The target is a putative acyl carrier protein from Bacillota.

Target sequence: MENKEKVREIVEEIVEMEDFADDAKFIELFEFDSMLILELVSQLERTFNIVIPEEEYPNLQSLNDIYRVIDQQLSA

Starting nanobody, numbered sequentially along the chain: QVQLVESGGGLAQAGGSLRLSCAASGRIPDNGIIAWFRQPPGKEREFVAAGLWNRPYAYYADSVKGRFTISRDNAKNTVYLQMNSLKPEDTAVYYCAAEYLSYRSASRRFEYWGQGTQVTVSS

Co-folded model of the target and the binder:
């Protein structure tokens, strides 16, 4: 299932930034802090009705990373 | 509607321990954000710790990392802040907050707040 549009919308709303590449690292764009990680996890889980394992939280560093994690949880 | 009630504050000596409780009177989603803040005398409210309501993950301000720990008791719908190795600078009113609502604005805010519990650490 391709949910990339939903993921991009969630991230763009949280960070108030658009037009970054799927492989751009968040920490290079806006110094991604731990509260933003929690916002992201909370919103992604609610949107996709999944549970993101906590070991994945530090891995959510780009849209591509999020796509991979979401796909993994939907397949599990 | 959710109400949050902090308890467990009081007087401690430096090096001592206290455990604060944040009991919720309604349902908070497992992935709802929970945070602890504190307001020292004469200073603005500052971040202490945050995590998810019913998940083990948490992160801490540098000033408390290694000394403070969030824990949870789902049966009691309660989150705790275990405060060890207390210092006089930990003196503050401590607040718990839940349900983060900041999607679009620079304003980051929580929907539910407790009324606070005083912690005083003497030297």
């Amino acid at each position: 299932m391709e949910n990339k549009e939903k993921v991009r919308e969630i991230v763009e709303e949280i960070v108030e930034m658009e037009d970054f590449a799927d492989d751009a690292k968040f920490i290079e764009l806006f110094e991604f802090d731990s509260m933003l990680i929690l916002e992201l996890v909370s919103q992604l889980e609610r949107t996709f009705n999944i549970v993101i394992p906590e070991e994945e939280y530090p891995n959510l560093q780009s849209l591509n990373d999020i796509y991979r994690v979401i796909d993994q949880q939907l397949s599990a | 509607q959710v109400q949050l009630v902090e308890s467990g504050g009081g007087l401690a000596q430096a090096g001592g321990s206290l455990r604060l409780s944040c009991a919720a009177s309604g349902r908070i989603p497992d992935n709802g954000i929970i945070a602890w803040f504190r307001q020292p005398p004469g200073k603005e409210r500052e971040f202490v710790a945050a995590g998810l309501w019913n998940r083990p993950y948490a992160y801490y301000a540098d000033s408390v990392k290694g000394r403070f720990t969030i824990s949870r008791d789902n049966a009691k719908n309660t989150v705790y802040l275990q405060m060890n190795s207390l210092k006089p600078e930990d003196t503050a009113v401590y607040y718990c907050a839940a349900e983060y609502l900041s999607y679009r604005s620079a304003s980051r805010r929580f929907e539910y707040w407790g009324q606070g519990t005083q912690v005083t650490v003497s030297s």

All structures and binding outcomes described here are predicted by computation, and none has been measured.

## Variant 1

P29G and A50Q replace binder residues at the margin of the interface: Pro29 in CDR1 grazes target Arg46, and Ala50 in CDR2 grazes target Met35 and Leu38. The variant comes out far behind in the prediction, with no reliable pose. Glycine may loosen the loop, or polar glutamine may fit poorly beside those hydrophobic side chains.

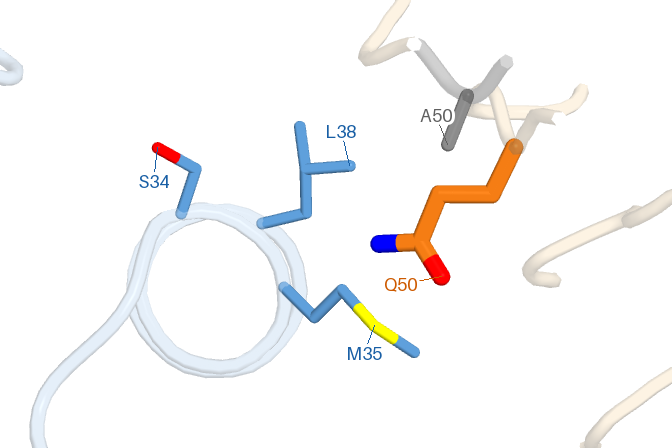
A50Q beside target Ser34, Met35 and Leu38, with the old side chain gray, the new one orange and target residues blue. Dashes in these pictures mark polar contacts in a single prediction; some don't hold up in repeat predictions, and the text doesn't count them.

## Variant 2

G51D in CDR2 is combined with Y103F, R104Y and S105D in CDR3. Binder Tyr103 hydrogen-bonds to target Gln43, and Arg104 rests against target Glu13; binder Gly51 and Ser105 only brush target Leu38 and Glu16, respectively. The predicted effect is strongly negative, and placement becomes uncertain. Removing a positive charge while adding negative ones plausibly suits this acidic target poorly.

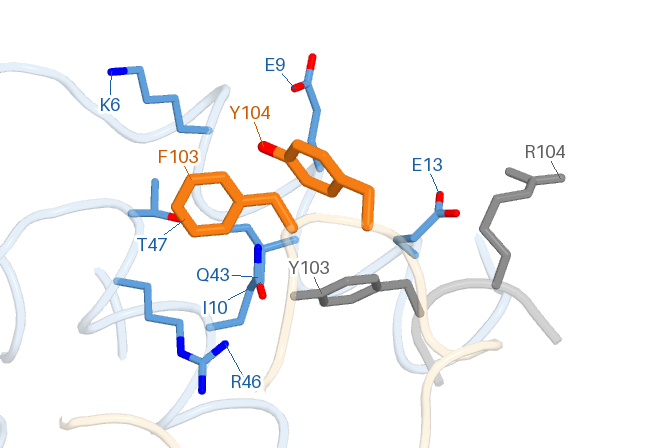
Y103F and R104Y, laid onto the earlier pose, near target Glu9, Ile10, Glu13 and Gln43.

## Variant 3

P56D and Y59W both fall in CDR2, where Pro56 lightly contacts target Glu54 and Tyr59 lies against target Ser34, Met35 and Leu38. This pair comes out behind in the prediction. No dependable complex emerges, but aspartate could repel target Glu54, and tryptophan could be too bulky for the site.

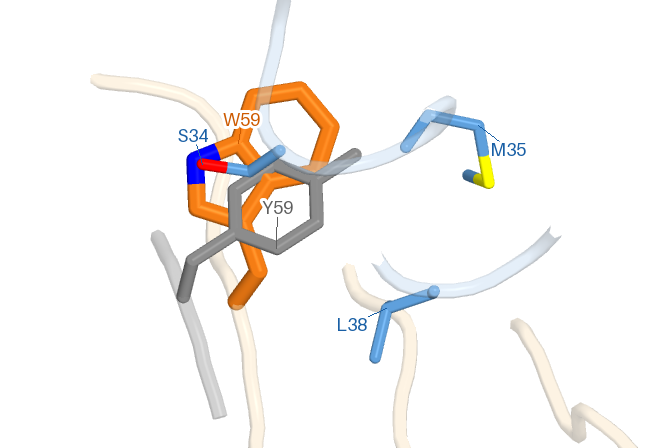
Y59W beside target Ser34, Met35 and Leu38.

## Variant 4

The mutations are P29D, E99Y, R108N and F110W. In CDR3, Glu99 and Arg108 form salt bridges with target Arg46 and Glu39, respectively. Binder Pro29 sits at the edge of target Arg46, and Phe110 at the edge of target Met35. The predicted effect is negative, and the pose is unresolved. Losing the charge pairs together may contribute, though neither loss is isolated.

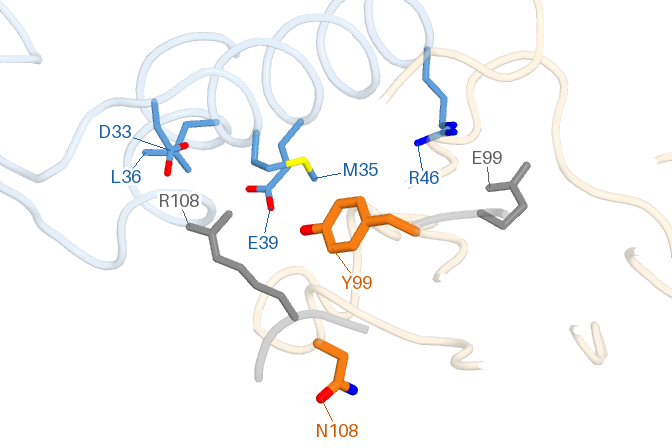
E99Y and R108N near target Leu36, Glu39 and Arg46.

## Variant 5

Y100W, S102A, R104Y and F110L are all in CDR3. Binder Tyr100 packs against target Glu39, Arg104 against target Glu13, and Phe110 weakly against target Met35; binder Ser102 has no stable partner. The prediction is about level with that for the parent sequence, the best design so far, which is kept.

Binder Trp100 only skims target Arg46, Tyr104 meets target Ile14, and binder Ala102 and Leu110 make no lasting contact. The new hydrophobic packing may offset what is lost.

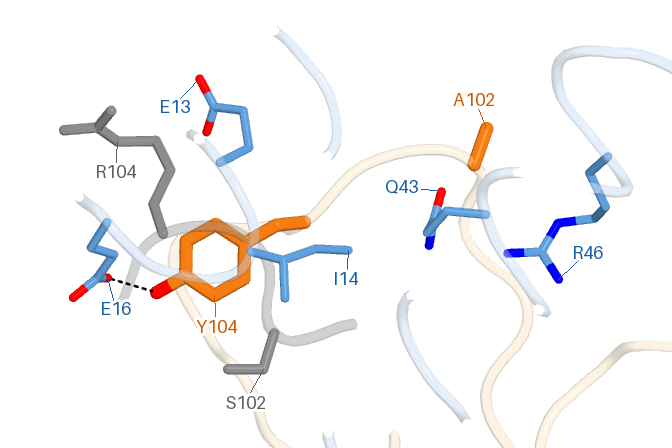
R104Y and S102A near target Glu13, Ile14 and Gln43, with the old binder laid onto the new pose.

## Variant 6

N31A accompanies G51A, R104M and S105L. Asn31 in CDR1 hydrogen-bonds to target Glu45 and Arg46, and through its backbone to target Ser42. Binder Arg104 lies on target Glu13, while binder Gly51 and Ser105 have marginal contacts. In the prediction, the variant falls far behind and has no settled pose. Alanine cannot reproduce the asparagine's side-chain hydrogen bonds, which is one possible cause.

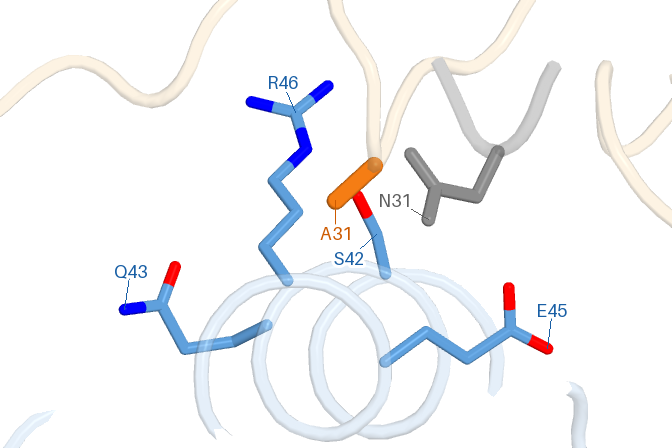
N31A, laid onto the earlier pose, near target Ser42, Glu45 and Arg46.

## Variant 7

L52I and R55K are conservative substitutions in CDR2, where Leu52 packs against target Leu38 and Arg55 forms a salt bridge with target Glu45. The predicted effect is negative, with no trustworthy placement. Shape may matter here: isoleucine branches closer to the backbone, and lysine lacks arginine's broad hydrogen-bonding group.

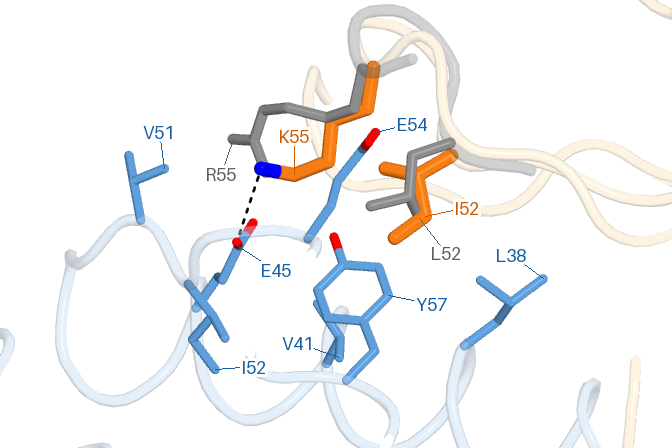
R55K and L52I near target Leu38, Val41, Glu45 and Glu54.

## Variant 8

L52K replaces the binder leucine lying on target Leu38, and S102P replaces a CDR3 serine without a regular partner. The variant lands far behind in the prediction and cannot be placed with confidence. A charge on the hydrophobic patch is probably costly, and proline may also distort CDR3.

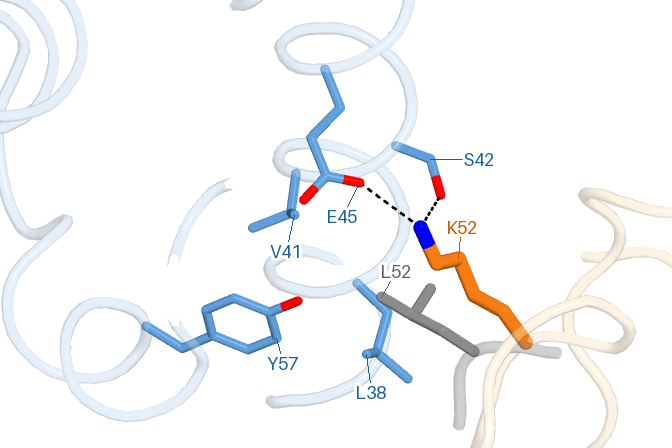
L52K near target Leu38, Val41 and Ser42.

## Variant 9

R104K and A106R alter CDR3, where Arg104 packs against target Glu13 and Ala106 just reaches target Glu16. The variant comes out ahead in the prediction and becomes the parent sequence.

The contacts do not explain the gain, since binder Lys104 only grazes target Glu13 and binder Arg106 has no consistent partner. Extra positive charge near an acidic surface may help.

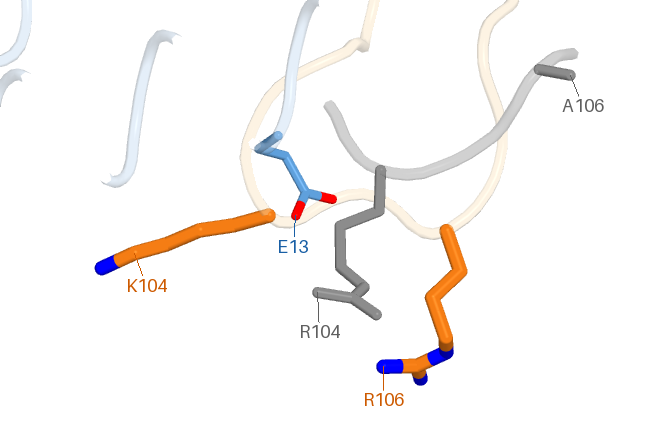
R104K and A106R with target Glu13, the old binder laid onto the new pose.

## Variant 10

This variant carries N31R, G32E, G51M and Y103Q. Binder Asn31 bonds to target Ser42, Glu45 and Arg46, and binder Gly32 and Gly51 make only glancing contacts. Binder Tyr103 now spreads across target Glu9, Ile10, Glu13 and Gln43. The predicted effect is strongly negative.

Binder Arg31 gains a salt bridge to target Glu45, but Glu32 and Met51 contribute little contact, and Gln103 packs only on target Glu13. Binder Ile33 leaves target Ser42, while framework Phe47 meets target Met35. Larger residues at the former glycines may strain the loops.

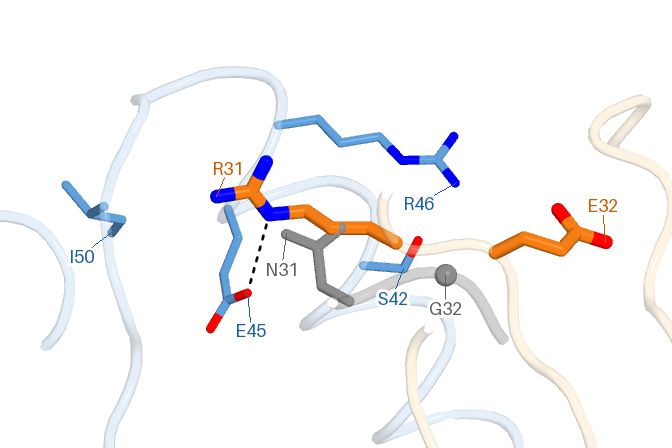
N31R and G32E near target Ser42, Glu45 and Arg46.

## Variant 11

G51A adds a methyl group to a binder position that skims target Leu38, and R55Q replaces the binder arginine paired with target Glu45. The prediction puts this variant far behind, without a credible pose. Neutral glutamine cannot form the salt bridge. Position 51 may also need glycine, as every variant replacing it has fallen far behind.

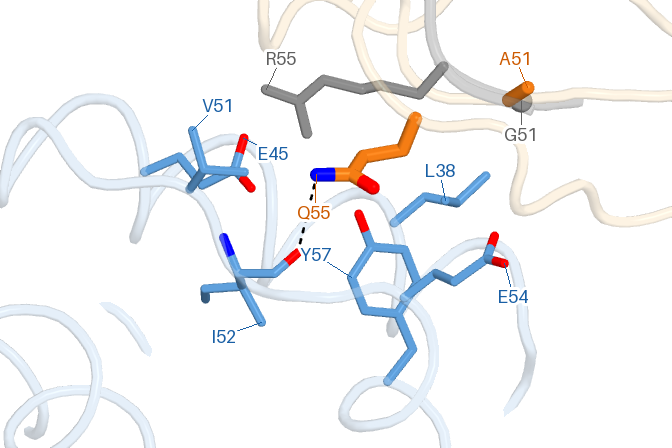
R55Q and G51A near target Leu38, Glu45 and Glu54.

## Variant 12

I33L, Y59S, L101G and R108Y span all three CDRs. Binder Ile33 packs against target Met35, Leu38, Glu39 and Ser42, and binder Tyr59 against target Ser34. Binder Leu101 has no stable contact, while Arg108 pairs with target Glu39 and bonds to the backbone of target Ile14. The predicted effect is positive, and all four mutations enter the parent sequence.

Binder Ser59 hydrogen-bonds to target Ser34 and the Met35 backbone, and the binder backbone at Gly101 bonds to target Gln43 and Arg46. Binder Leu33 keeps its predecessor's packing except at target Ser42, and binder Phe47 and Ala50 settle against target Met35. Binder Tyr108 has no steady partner. The smaller side chains may allow a closer approach, outweighing the lost salt bridge.

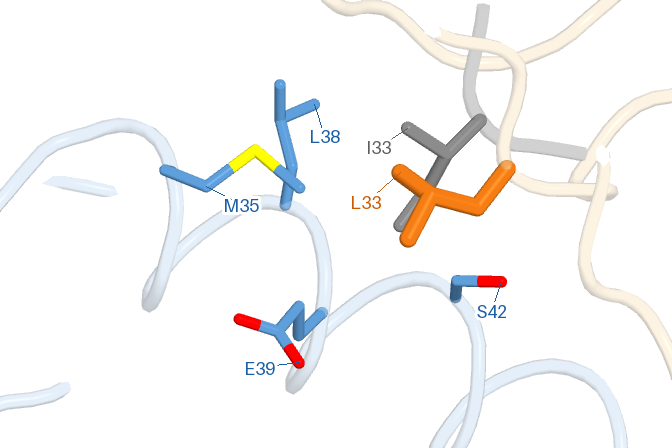
I33L against target Met35, Leu38, Glu39 and Ser42.

## Variant 13

G32Q is joined by Y103R, R106A and Y108R. Binder Gly32 brushes target Ser42 and Arg46, and binder Tyr103 bonds to target Glu9 and Gln43. Binder Arg106 now pairs with target Glu13, while binder Tyr108 lacks a partner. The predicted effect is roughly neutral, so the parent sequence stays.

Binder Arg103 and Arg108 both form salt bridges with target Glu39, and binder Gln32 bonds to target Arg46. These gains appear to balance the losses, which include the pairing with target Glu13 and backbone bonds from binder Asn31 and Tyr100 to target Arg46.

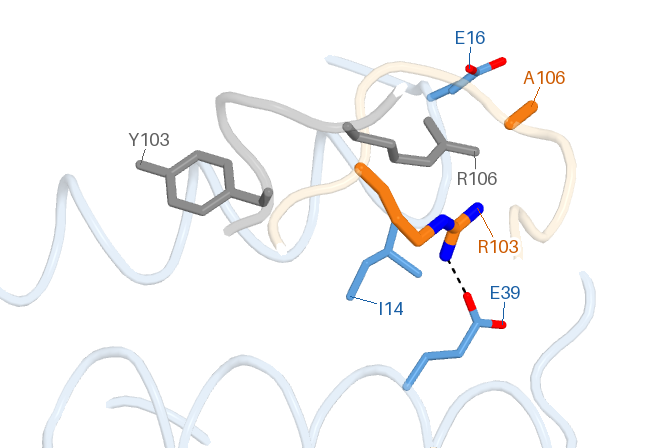
Y103R and R106A near target Ile14, Glu16 and Glu39, with the old binder laid onto the new pose.

## Variant 14

Y57L is made with E99D, Y100W and S102D. Binder Tyr57 covers target Ser34, Leu38, Glu54 and Tyr57, and binder Tyr100 packs and backbone-bonds against target Arg46. Binder Glu99 lightly touches target Ser42 and Arg46, and Ser102 grazes target Gln43. The variant comes out far behind in the prediction.

Binder Leu57 retains only target Leu38 and Tyr57, Trp100 preserves the tyrosine's contacts, and neither new aspartate engages firmly. Reduced packing without a new hydrogen bond, or the added negative charge, could be responsible.

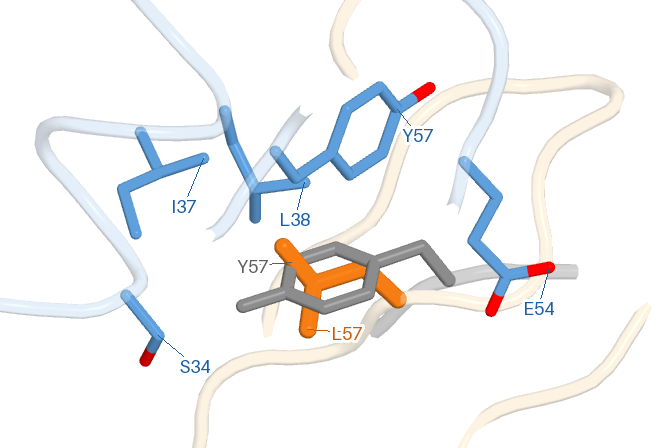
Y57L near target Ser34, Leu38, Glu54 and Tyr57.

## Variant 15

R55K, Y57A, Y100H and G101L affect CDR2 and CDR3. Binder Arg55 pairs with target Glu45, and binder Tyr57 covers the patch around target Leu38. The binder backbone bonds to target Arg46 at Tyr100, and to target Gln43 and Arg46 at Gly101. The predicted effect is large and negative.

Binder Lys55 keeps the salt bridge, and Ala57 gains a backbone bond to target Glu54. However, binder His100 and Leu101 lose their backbone bonds, as do binder Asn31 with target Arg46 and Tyr103 with target Gln43. Disruption of this network is a likely cause.

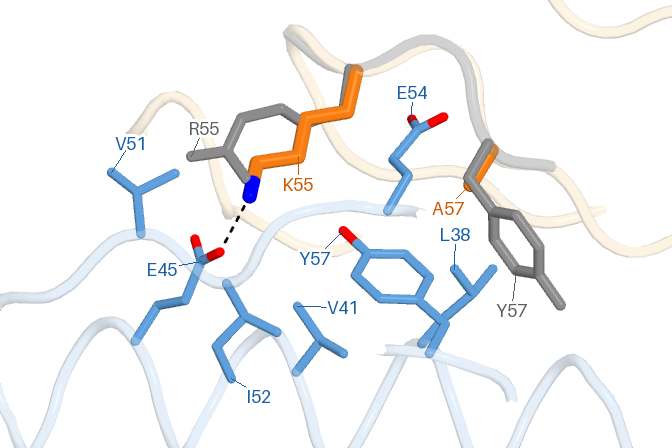
Y57A and R55K near target Leu38, Glu45, Glu54 and Tyr57.

## Variant 16

Y57A is now combined with P56Y, Y103Q and S107R. Binder Pro56 grazes target Glu54, and binder Tyr57 lies across target Ser34, Leu38, Glu54 and Tyr57. Binder Tyr103 contacts target Glu9, Ile10 and Gln43, while binder Ser107 has no regular partner. This combination comes out ahead in the prediction and is carried forward as the parent sequence.

Binder Arg107 forms salt bridges with target Asp33 and Glu39, packs against target Ile14 and Leu36, and bonds to the target backbone at Ile14 and Glu31. Binder Tyr56 and Ala57 both bond to target Glu54 through their backbones. Binder Gln103 keeps little contact, but Lys104 reaches target Glu9, and binder Arg109 gives up target Glu39. Arginine's fit to a mixed acidic and hydrophobic site is a plausible contributor, though it is not tested alone.

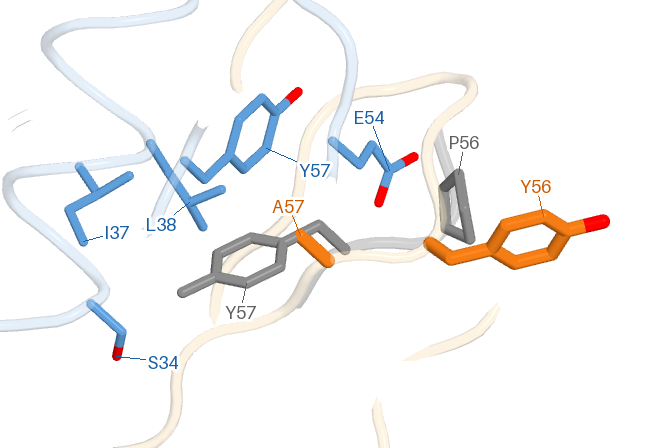
Y57A and P56Y near target Leu38, Glu54 and Tyr57.

## Variant 17

N31S and R55D change binder residues that share target Glu45: Asn31 hydrogen-bonds to it, and Arg55 forms a salt bridge with it while packing against target Glu54. The predicted effect is strongly negative, leaving no reliable pose. Serine may be too short to preserve the bond, and aspartate probably repels these glutamates.

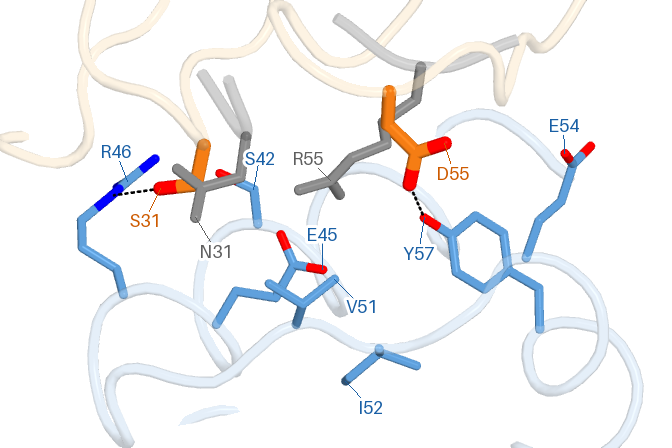
N31S and R55D near target Ser42, Glu45, Arg46 and Glu54.

## Variant 18

S59Y, Q103Y, R106A and Y108R restore starting residues. Binder Ser59 bonds to target Ser34 and Met35, Gln103 skims target Gln43, and Arg106 now pairs with target Glu16. Binder Tyr108 packs against target Met35 and backbone-bonds to target Glu39. The variant finishes far behind in the prediction.

Binder Tyr103 regains its contacts, and Arg108 takes over target Glu16 from position 106. Binder Tyr59 packs without serine's hydrogen bonds, however, and binder Lys104 loses its packing on target Glu9 and Ile10. Weaker engagement around target Met35 may account for part of the drop.

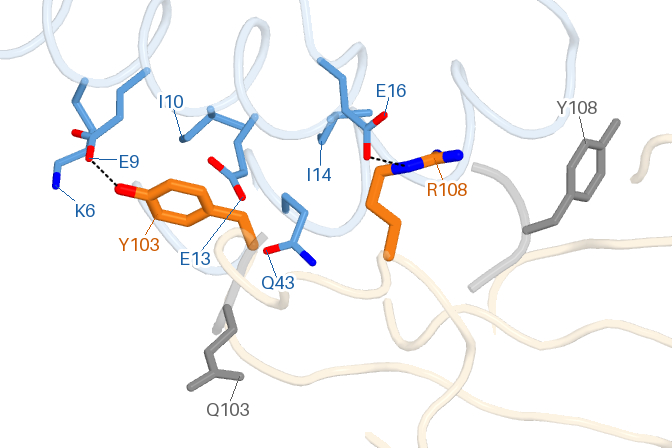
Y108R and Q103Y near target Glu9, Ile14, Glu16 and Gln43, with the old binder laid onto the new pose.

## Variant 19

A50I, A58H, S59V and Q103F are introduced together. Binder Ala50 rests on target Met35, and Ser59 bonds to target Ser34 and Met35. Binder Ala58 brushes target Ser34 and Leu38, and Gln103 brushes target Gln43. The predicted effect is again large and negative.

Binder Ile50 still meets target Met35, but Val59 cannot make serine's hydrogen bonds, and binder His58 and Phe103 add little. Binder Leu52 loses its packing on target Leu38 and Val41, suggesting that the extra bulk displaces CDR2.

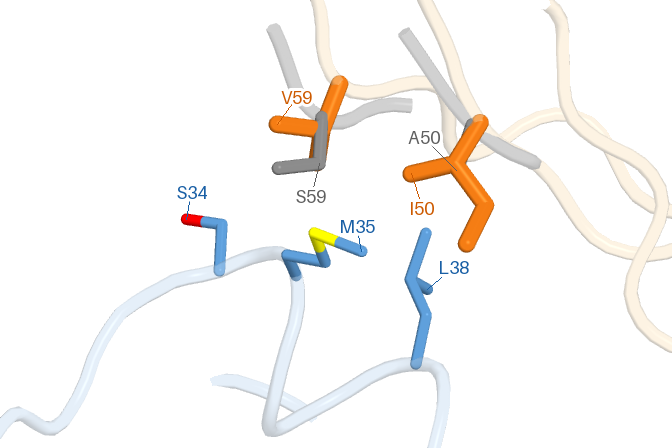
S59V and A50I near target Ser34, Met35 and Leu38.

## Final design and target preferences

Variant 16 is the overall best, and comes out far ahead of the starting nanobody in the prediction, with a confidently modelled interface. It carries I33L, P56Y, Y57A, Y59S, L101G, Y103Q, R104K, A106R, S107R and R108Y.

Final sequence: QVQLVESGGGLAQAGGSLRLSCAASGRIPDNGLIAWFRQPPGKEREFVAAGLWNRYAASYADSVKGRFTISRDNAKNTVYLQMNSLKPEDTAVYYCAAEYGSQKSRRYRFEYWGQGTQVTVSS

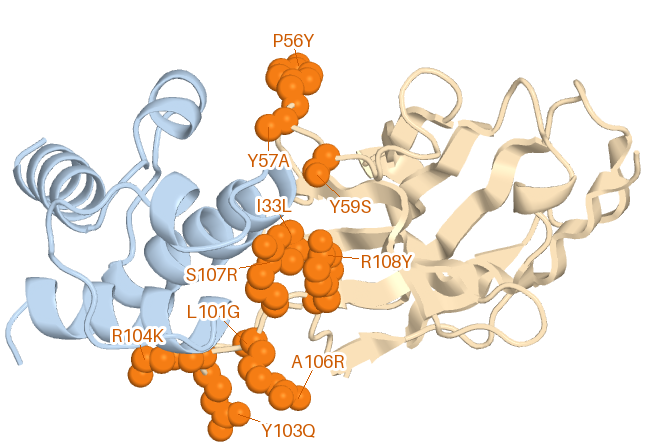
The final complex, with the target pale blue, the binder pale orange and side chains that differ from the start as orange spheres.

Because mutations are always combined, preferences at single positions remain inferences. The predictions favor covering target Met35, Leu38 and Val41 with nonpolar binder side chains, here Leu33, Phe47, Ala50, Leu52, Tyr108 and Phe110. Beside this patch, they favor a small hydroxyl-bearing residue at binder position 59 to bond with target Ser34.

The surrounding acidic residues are best met by positive binder side chains: Arg55 for target Glu45, Lys104 for target Glu9, Arg106 for target Glu16, and Arg107 for target Asp33 and Glu39. Binder Asn31 links target Ser42, Glu45 and Arg46. The binder backbone also carries the interface, at positions 56 and 57 against target Glu54 and positions 100 to 102 against target Gln43 and Arg46, where glycine at 101 appears helpful.

The predictions disfavor added negative charge, bulk at binder positions 50 and 59, and replacement of binder Asn31, Gly51, Leu52 or Arg55.